Client: The target is a bacterial DUF2442 domain-containing protein: MNPRVKSVVPNKDFTLTVTFTNGEIGVLDMKPYLEIGIFKELKNWSLFSTVKPFMGTVQWIHDQDLCPDTVYLESSKLNLSGLAKTPGV

The starting antibody Fv, numbered sequentially along each chain, is: VH: QVQLQQSGPRLVRPSQTLSLTCAISGDSISNSILVQSWIRQSPSRGLEWLGRTYPYDDGKNDYAVSVKSRITVNPDTSRNQFTLQLNSVTPEDTALYYCARALQISSDGYEIFFYWGQGTLVTVSS VL: QSALTQPASVSGSPGQSITISCTGTSSDVGYSDYVSWYQQHPDKAPKVLLYEVSLRLSGVSSRFSGSKSGNTASLTISGLQAEDQADYHCSSLTDSGLLVFGGGTKLTVL

In silico complex, binder last:
């Protein structure tokens, strides 16, 4: 079972910063999706910025959503351990 | 690898303006996922978030209530740096000052500070 | 005065568990789950351990855990090790979108 979305922030370059239930943080590039069907209107920032966590994934105001596994697998995970110098496990 | 290098004076006289600079290497100040902040640390108050400036230019900065009347945080995109100006300083402004860059993980302003400068100990005295 | 109240110090022996509290108000710790914990070794900048109350960053030991009840968040460190000796700081988002920190807790491992 892939980790699920816990929080999401829309960015002005039409990416999402996403936190997952396992503590990973990733960035999902939404630009390819903005050319597809019900996602096209999200090129409008006021609509794009309505994104919120929903049922382990993300959802926009007009019920656009993505498969939870898609969000996890397509998000580029940030490597923060080396920079933060976290305590070793 | 992102690095933050601080510069500025170590001694400032009361009533003067404290000015510090944070230079960013390894990334752009315009990176849309990172927010720039100043945080200071003293034995009596611990860590104290002072304020932030966003990577996008909408004129929106946020400052801690305790310093809001005296503080300015400015980006300088051409030099890939950001600055702190704190006016009318008193000895109570003596602290170790950090610049930091954070991931914003909530639209409400919740940020996690992953990148910190080396710290600048500023003494305010006659 | 820090915005959030932490004990000034705590101590424990290797292998024991300790808990550090962080108490605020309904306008910060009690407002949301936007609470973080930072570890700071001497002469180093703070490093984030936990965020959103209980989420560990990748590479943070599972010996570190977090919880929250009402206006109080807690950091628990199990199986104490000598390298855990450090200062620990909590932070919270306020209901006005600003950030506040606790006064810090010095952990001594005896």
């Amino acid at each position: 079972m892939n980790p699920r979305v816990k929080s999401v922030v829309p960015n002005k370059d039409f990416t999402l910063t996403v936190t997952f239930t396992n503590g990973e943080i990733g960035v999902l590039d939404m630009k390819p999706y903005l050319e597809i069907g019900i996602f096209k209107e999200l090129k409008n920032w006021s609509l794009f910025s309505t994104v919120k966590p929903f049922m382990g994934t993300v959802q926009w105001i007009h019920d656009q959503d993505l498969c939870p596994d898609t969000v996890y697998l397509e998000s580029s995970k940030l490597n923060l351990s080396g920079l933060a110098k976290t305590p070793g496990v | 690898q992102v690095q933050l290098q601080q510069s500025g004076p170590r001694l400032v006289r009361p009533s003067q303006t404290l000015s510090l600079t944070c230079a960013i290497s390894g990334d752009s100040i315009s990176n849309s996922i990172l927010v720039q902040s100043w945080i200071r640390q003293s034995p009596s108050r611990g860590l104290e978030w002072l304020g932030r400036t966003y990577p996008y230019d909408d004129g929106k900065n946020d400052y801690a209530v305790s310093v809001k009347s005296r503080i300015t945080v400015n980006p300088d995109t051409s030099r890939n740096q950001f600055t702190l100006q704190l006016n009318s300083v008193t000895p109570e402004d003596t602290a170790l000052y950090y610049c930091a860059r954070a991931l914003q993980i909530s639209s409400d302003g919740y940020e996690i500070f992953f990148y910190w400068g080396q710290g600048t100990l500023v003494t305010v005295s006659s | 005065q820090s915005a959030l109240t932490q004990p000034a110090s705590v101590s424990g022996s290797p292998g024991q568990s300790i808990t550090i509290s962080c108490t605020g108000t309904s306008s910060d710790v009690g407002y949301s789950d936007y609470v973080s914990w930072y570890q700071q070794h001497p002469d180093k900048a703070p490093k984030v351990l936990l965020y959103e109350v209980s989420l560990r960053l990748s590479g943070v030991s599972s010996r570190f855990s977090g919880s929250k009840s009402g206006n109080t968040a807690s950091l628990t460190i199990s199986g104490l090790q000598a390298e855990d000796q450090a200062d620990y700081h909590c932070s919270s988002l306020t209901d006005s979108g600003l950030l506040v920190f606790g006064g810090g807790t010095k952990l001594t491992v005896l």

Consultant: All structures and binding outcomes here are computed, and none has been measured.

Client: How would heavy S106→L change the interaction with the target?

Consultant: It is predicted to weaken it. This CDR-H3 serine only grazes target V9, and with leucine no reliable binding pose emerges. There may be little room here.

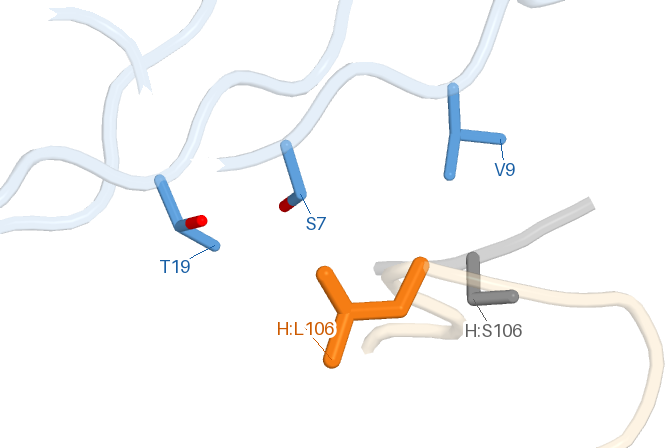
Heavy S106→L, with the old side chain gray, the new one orange, and target S7, V9 and T19 blue. Here and below, any dashes link polar atoms that lie close in one sampled model; the text goes by what most predictions agree on, which may be fewer bonds.

Client: What does heavy Q104→S/I105→N do to recognition?

Consultant: Predicted recognition suffers. In the baseline, heavy Q104 brushes target V9 and T17, while heavy I105 rests on target T19 and makes a backbone hydrogen bond to target S7. The mutant cannot be placed with confidence. Losing hydrophobic packing could matter, but either mutation may be responsible.

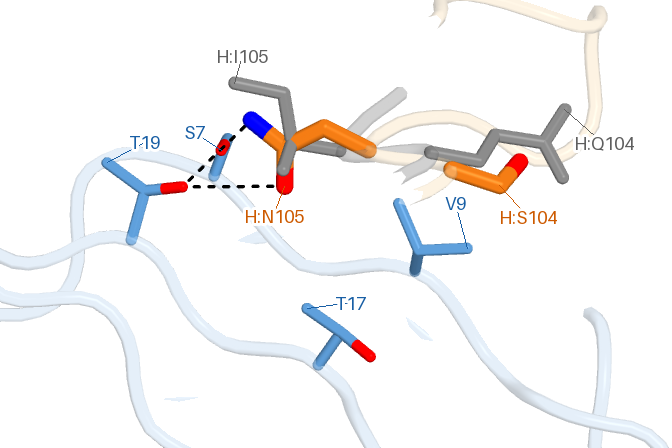
Heavy Q104→S/I105→N with target S7, V9, T17 and T19.

Client: Heavy E111→Y: good idea or bad idea for binding?

Consultant: Good idea: predicted affinity rises sharply, and this becomes the baseline. Neither residue at this CDR-H3 position keeps a target contact, but the pose shifts, bringing heavy L103 against target T17 and heavy Q104 against target V9. The benefit seems indirect, perhaps through how the loop sits.

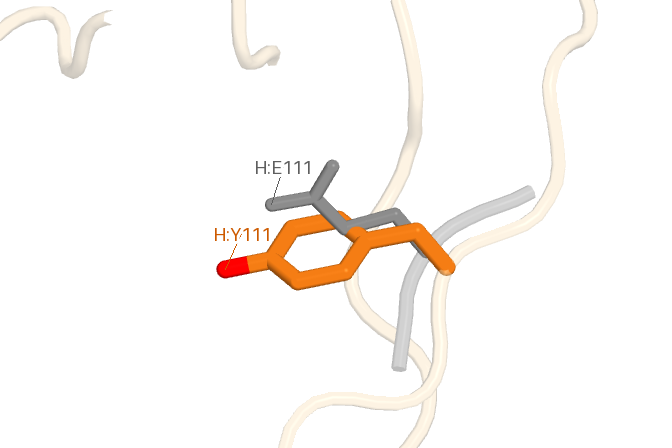
Heavy E111→Y, with no target residue close enough to draw.

Client: Would swapping the baseline for the heavy S107→T mutant improve our hit?

Consultant: Yes, a predicted improvement, and it carries forward. Serine only skims target V8, V9 and P10, whereas threonine packs against that valine, probably helped by its extra methyl group. Heavy S32 also gains packing with target D13, though light E52 loses its hydrogen bond to target T19.

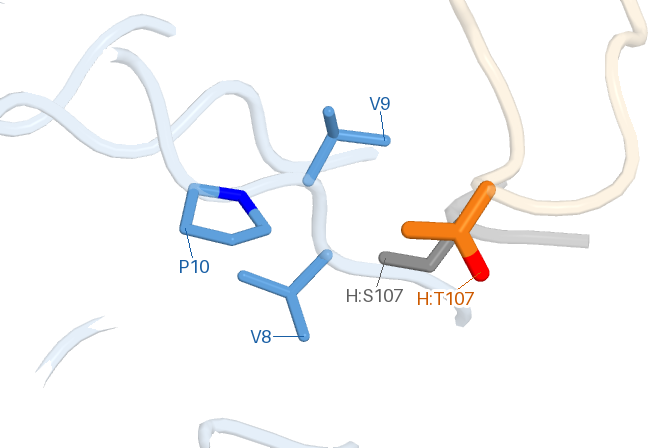
Heavy S107→T with target V8, V9 and P10.

Client: Is light Y51→S a favourable change?

Consultant: No, it is predicted to be unfavourable. This framework tyrosine covers target T19, G23 and I25 and hydrogen-bonds to that glycine's backbone. Serine keeps none of this, the pose shifts, and heavy I105 leaves target T19. New contacts, from light S58 to target G23 and E24 and from light K47 to target L83, apparently cannot replace the ring.

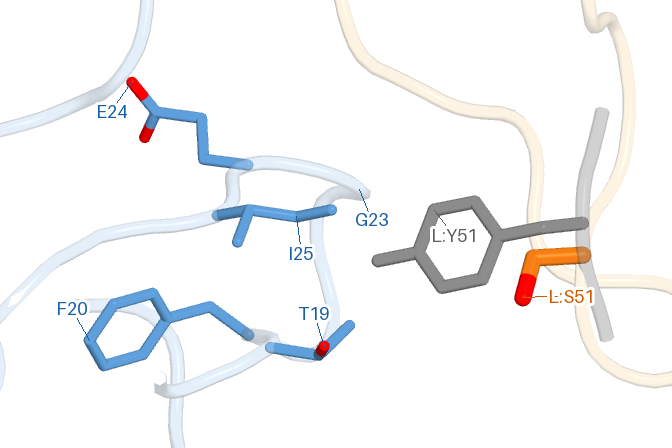
Light Y51→S with target T19, G23, E24 and I25.

Client: How would heavy Q104→Y/Y115→T change the interaction?

Consultant: It would weaken it greatly, by prediction. Heavy Y104 still lies against target V9, while heavy T115 loses the old tyrosine's faint touch on target G82. Light L55 comes off target K6, and light E52 regains its bond to target T19. These contacts don't clearly explain so large a drop.

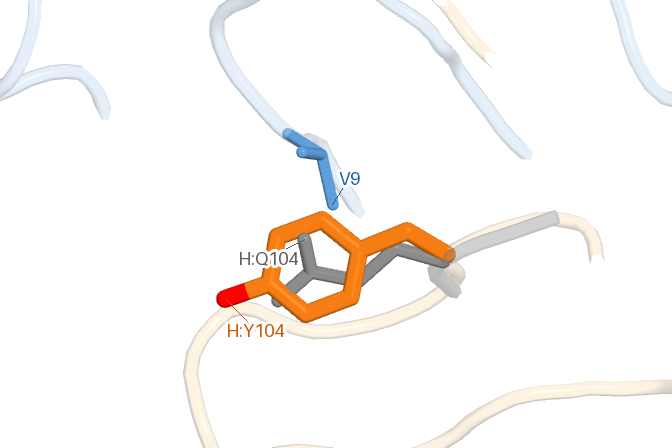
Heavy Q104→Y with target V9.

Client: What is the effect of heavy Y115→E on recognition?

Consultant: Modelled recognition looks essentially the same, so the baseline stays. Only the glancing contact with target G82 disappears. The ring seems dispensable, which casts suspicion on heavy Y104 in the previous mutant, although threonine and glutamate need not behave alike.

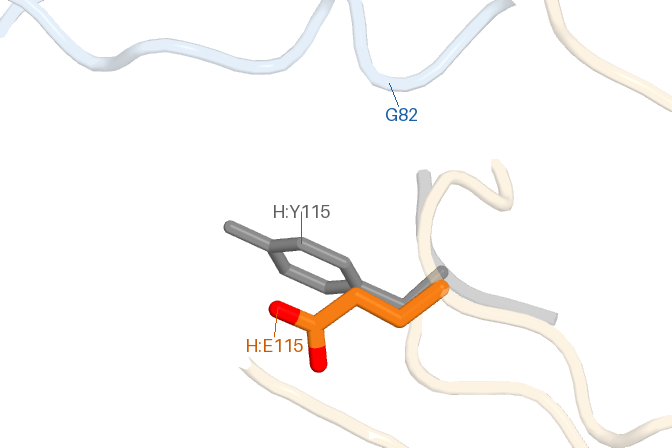
Heavy Y115→E with target G82.

Client: Heavy Q104→A: good idea or bad?

Consultant: Bad idea; predicted binding drops. Both residues pack against target V9, so no lost contact explains it. Alanine may simply cover less of the valine.

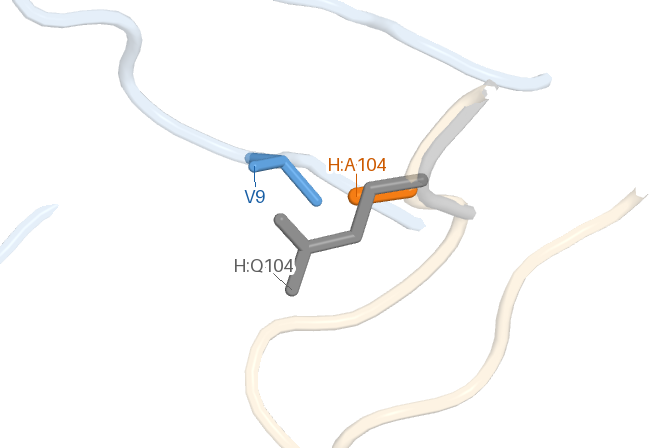
Heavy Q104→A with target V9.

Client: Would moving to heavy I29→V/Y56→R improve our hit?

Consultant: No, a predicted setback. Heavy position 29, in CDR-H1, has no lasting target contact either way. In CDR-H2, heavy Y56 lies against target K12, and arginine loses that contact, plausibly because like charges repel. The pose shifts, and heavy S32 stops packing against target D13. Neither mutation's effect is isolated.

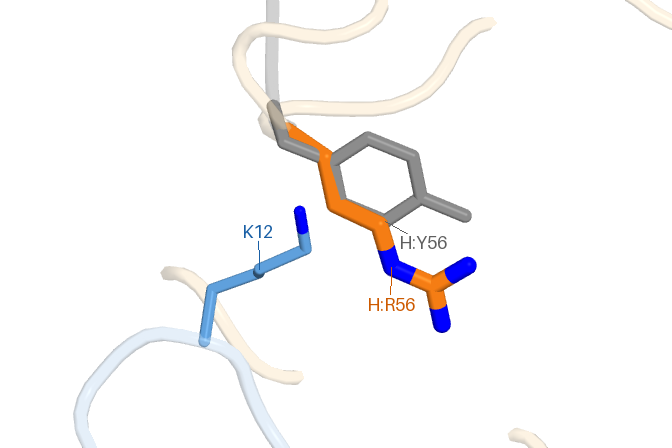
Heavy Y56→R with target K12.

Client: Could you say whether heavy I105→E/F114→L is favourable?

Consultant: It is predicted to be strongly unfavourable. Glutamate keeps the isoleucine's contacts and adds hydrogen bonds to target S7 and T19. However, heavy F114 nestles against target L78, N79 and L80, whereas leucine only grazes target L78, L80 and L83. Heavy Y115 gains packing with target L83. Burying a charge, losing the aromatic ring, or both may outweigh the gains.

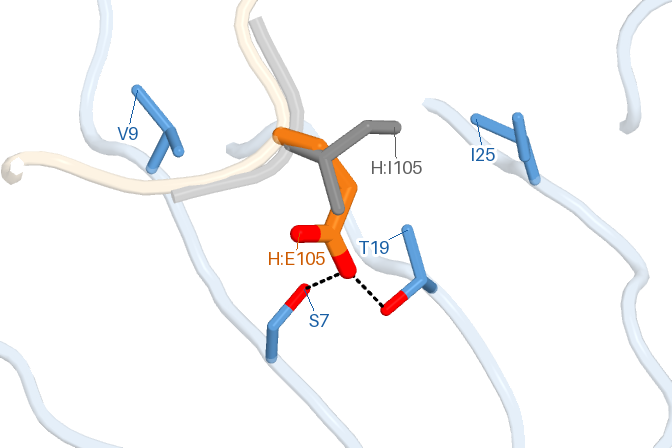
Heavy I105→E with target S7, V9, T19 and I25.

Client: How would light L55→E alter the interaction?

Consultant: It is expected to weaken it greatly. This CDR-L2 leucine sits against target K6 and G23. Glutamate trades that for a salt bridge to the lysine, the pose shifts, and light Y51 loses its packing with target T19. Nonpolar contact seems worth more here than a charge pair.

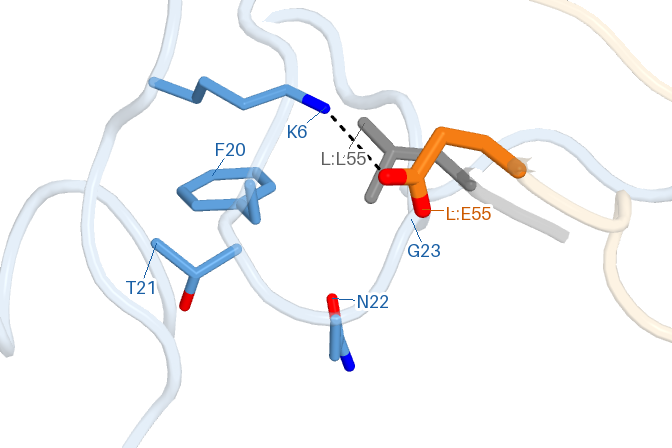
Light L55→E with target K6, T21 and G23.

Client: Help me understand how heavy S106→I affects recognition.

Consultant: Predicted recognition suffers badly. Serine brushes target V9, and isoleucine merely adds a faint touch on target S7. That explains little, though a branched side chain might strain the loop.

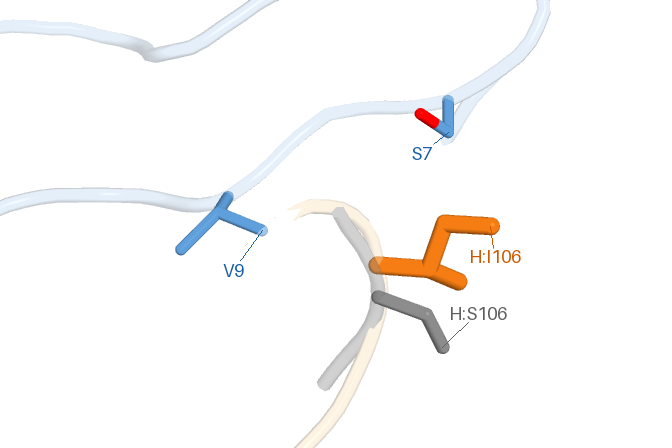
Heavy S106→I with target S7 and V9.

Client: Heavy S106→M: good or bad for binding?

Consultant: Bad; computed binding drops steeply. Methionine exchanges the slight contact with target V9 for real packing against target S7. Since it is unbranched, bulk or loss of the serine hydroxyl is a likelier shared cause than branching.

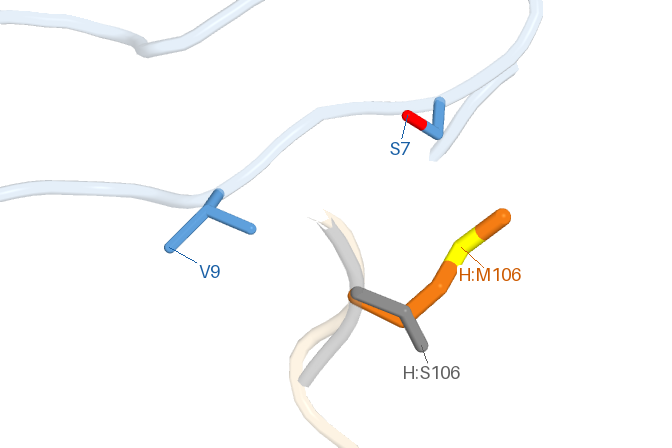
Heavy S106→M with target S7 and V9.

Client: Would replacing the baseline with heavy I33→Y/Q104→L improve our hit?

Consultant: Yes, a predicted improvement, and it becomes the baseline. In CDR-H1, heavy I33 contacts target N11, whereas tyrosine reaches target V27. Heavy L104 keeps the glutamine's packing with target V9. Both now offer nonpolar surface to a valine, which may help, but neither can be credited alone.

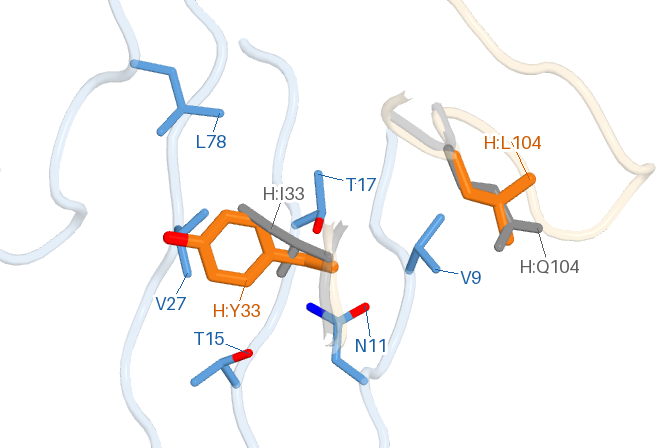
Heavy I33→Y/Q104→L with target V9, N11 and V27.

Client: Is heavy S32→D/I105→H favourable for binding?

Consultant: No, the prediction is highly unfavourable. Heavy S32 hydrogen-bonds to and packs against target D13, and heavy I105 engages target S7 and T19. The mutant has no dependable pose. Aspartate may repel target D13, and histidine may fit poorly against the strands, but their effects cannot be separated.

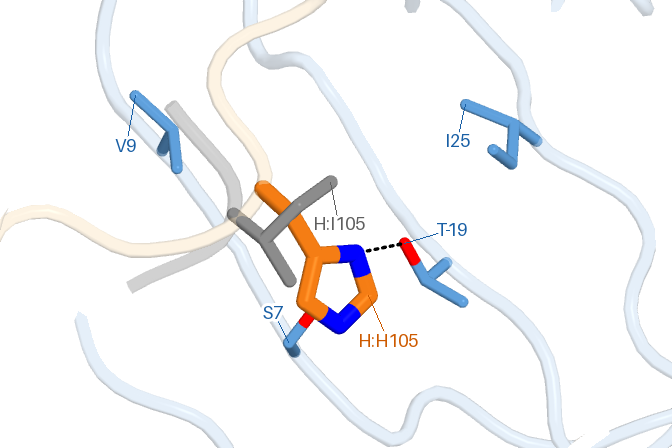
Heavy I105→H with target S7, V9, T19 and I25.

Client: How would heavy S106→L change the interaction on the current baseline?

Consultant: It is predicted to weaken it greatly. Where serine skims target V9, leucine only skims target S7 and V9, and light K47 loses contact with target L80. Again, the loop appears to prefer a small polar residue here.

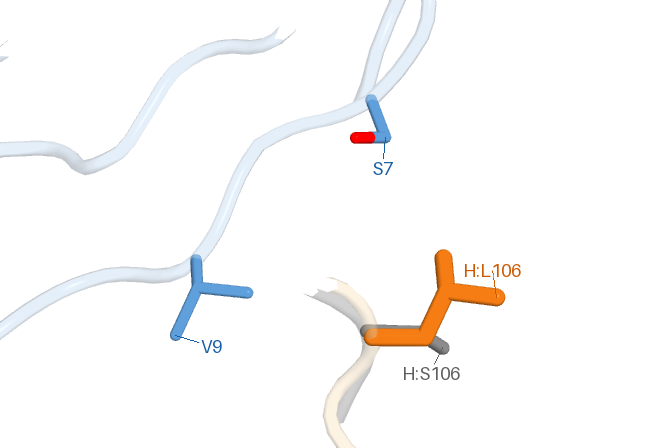
Heavy S106→L with target S7 and V9.

Client: Which design is best overall?

Consultant: The one carrying heavy I33→Y/Q104→L/S107→T/E111→Y. It is predicted to bind far better than the start, with a confidently modelled interface: VH: QVQLQQSGPRLVRPSQTLSLTCAISGDSISNSYLVQSWIRQSPSRGLEWLGRTYPYDDGKNDYAVSVKSRITVNPDTSRNQFTLQLNSVTPEDTALYYCARALLISTDGYYIFFYWGQGTLVTVSS VL: QSALTQPASVSGSPGQSITISCTGTSSDVGYSDYVSWYQQHPDKAPKVLLYEVSLRLSGVSSRFSGSKSGNTASLTISGLQAEDQADYHCSSLTDSGLLVFGGGTKLTVL

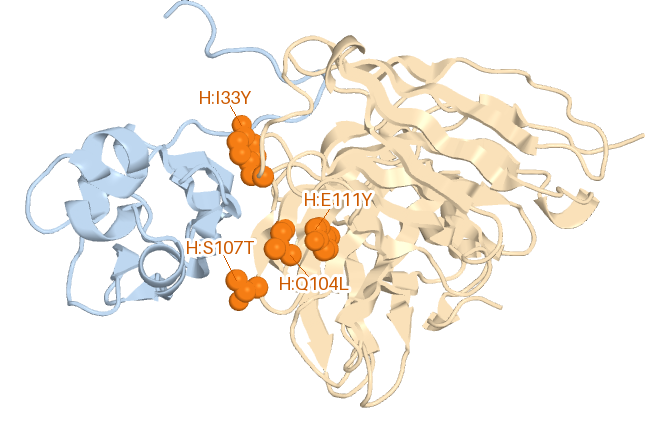
The whole final complex, with the target pale blue, the binder pale orange and side chains that differ from the start as orange spheres.

Client: What does this target want from a binder?

Consultant: The predictions favour nonpolar packing across its strands: heavy L104 and T107 on target V9, heavy Y33 on target V27, heavy I105 on target T19, and heavy L103 on target I25. They favour an aromatic ring at light 51, spanning target T19, G23 and I25, and leucine at light 55 against target K6, with light E52 supplying the salt bridge to that lysine.

At the target's loops, the best design keeps aromatic heavy F114 against target L78 to L80 and small, polar heavy S32 at target D13, though both are changed only in paired mutants. Tyrosine at heavy 111 is strongly favoured over glutamate despite making no steady contact.

The predictions argue against bulky hydrophobic residues at heavy 106, alanine at heavy 104, serine at light 51 and glutamate at light 55. Less certainly, they disfavour tyrosine at heavy 104, polar replacements at heavy 105 and like charges facing target K12 or D13. Here, mutants that give up packing for new hydrogen bonds or a salt bridge are predicted to bind worse.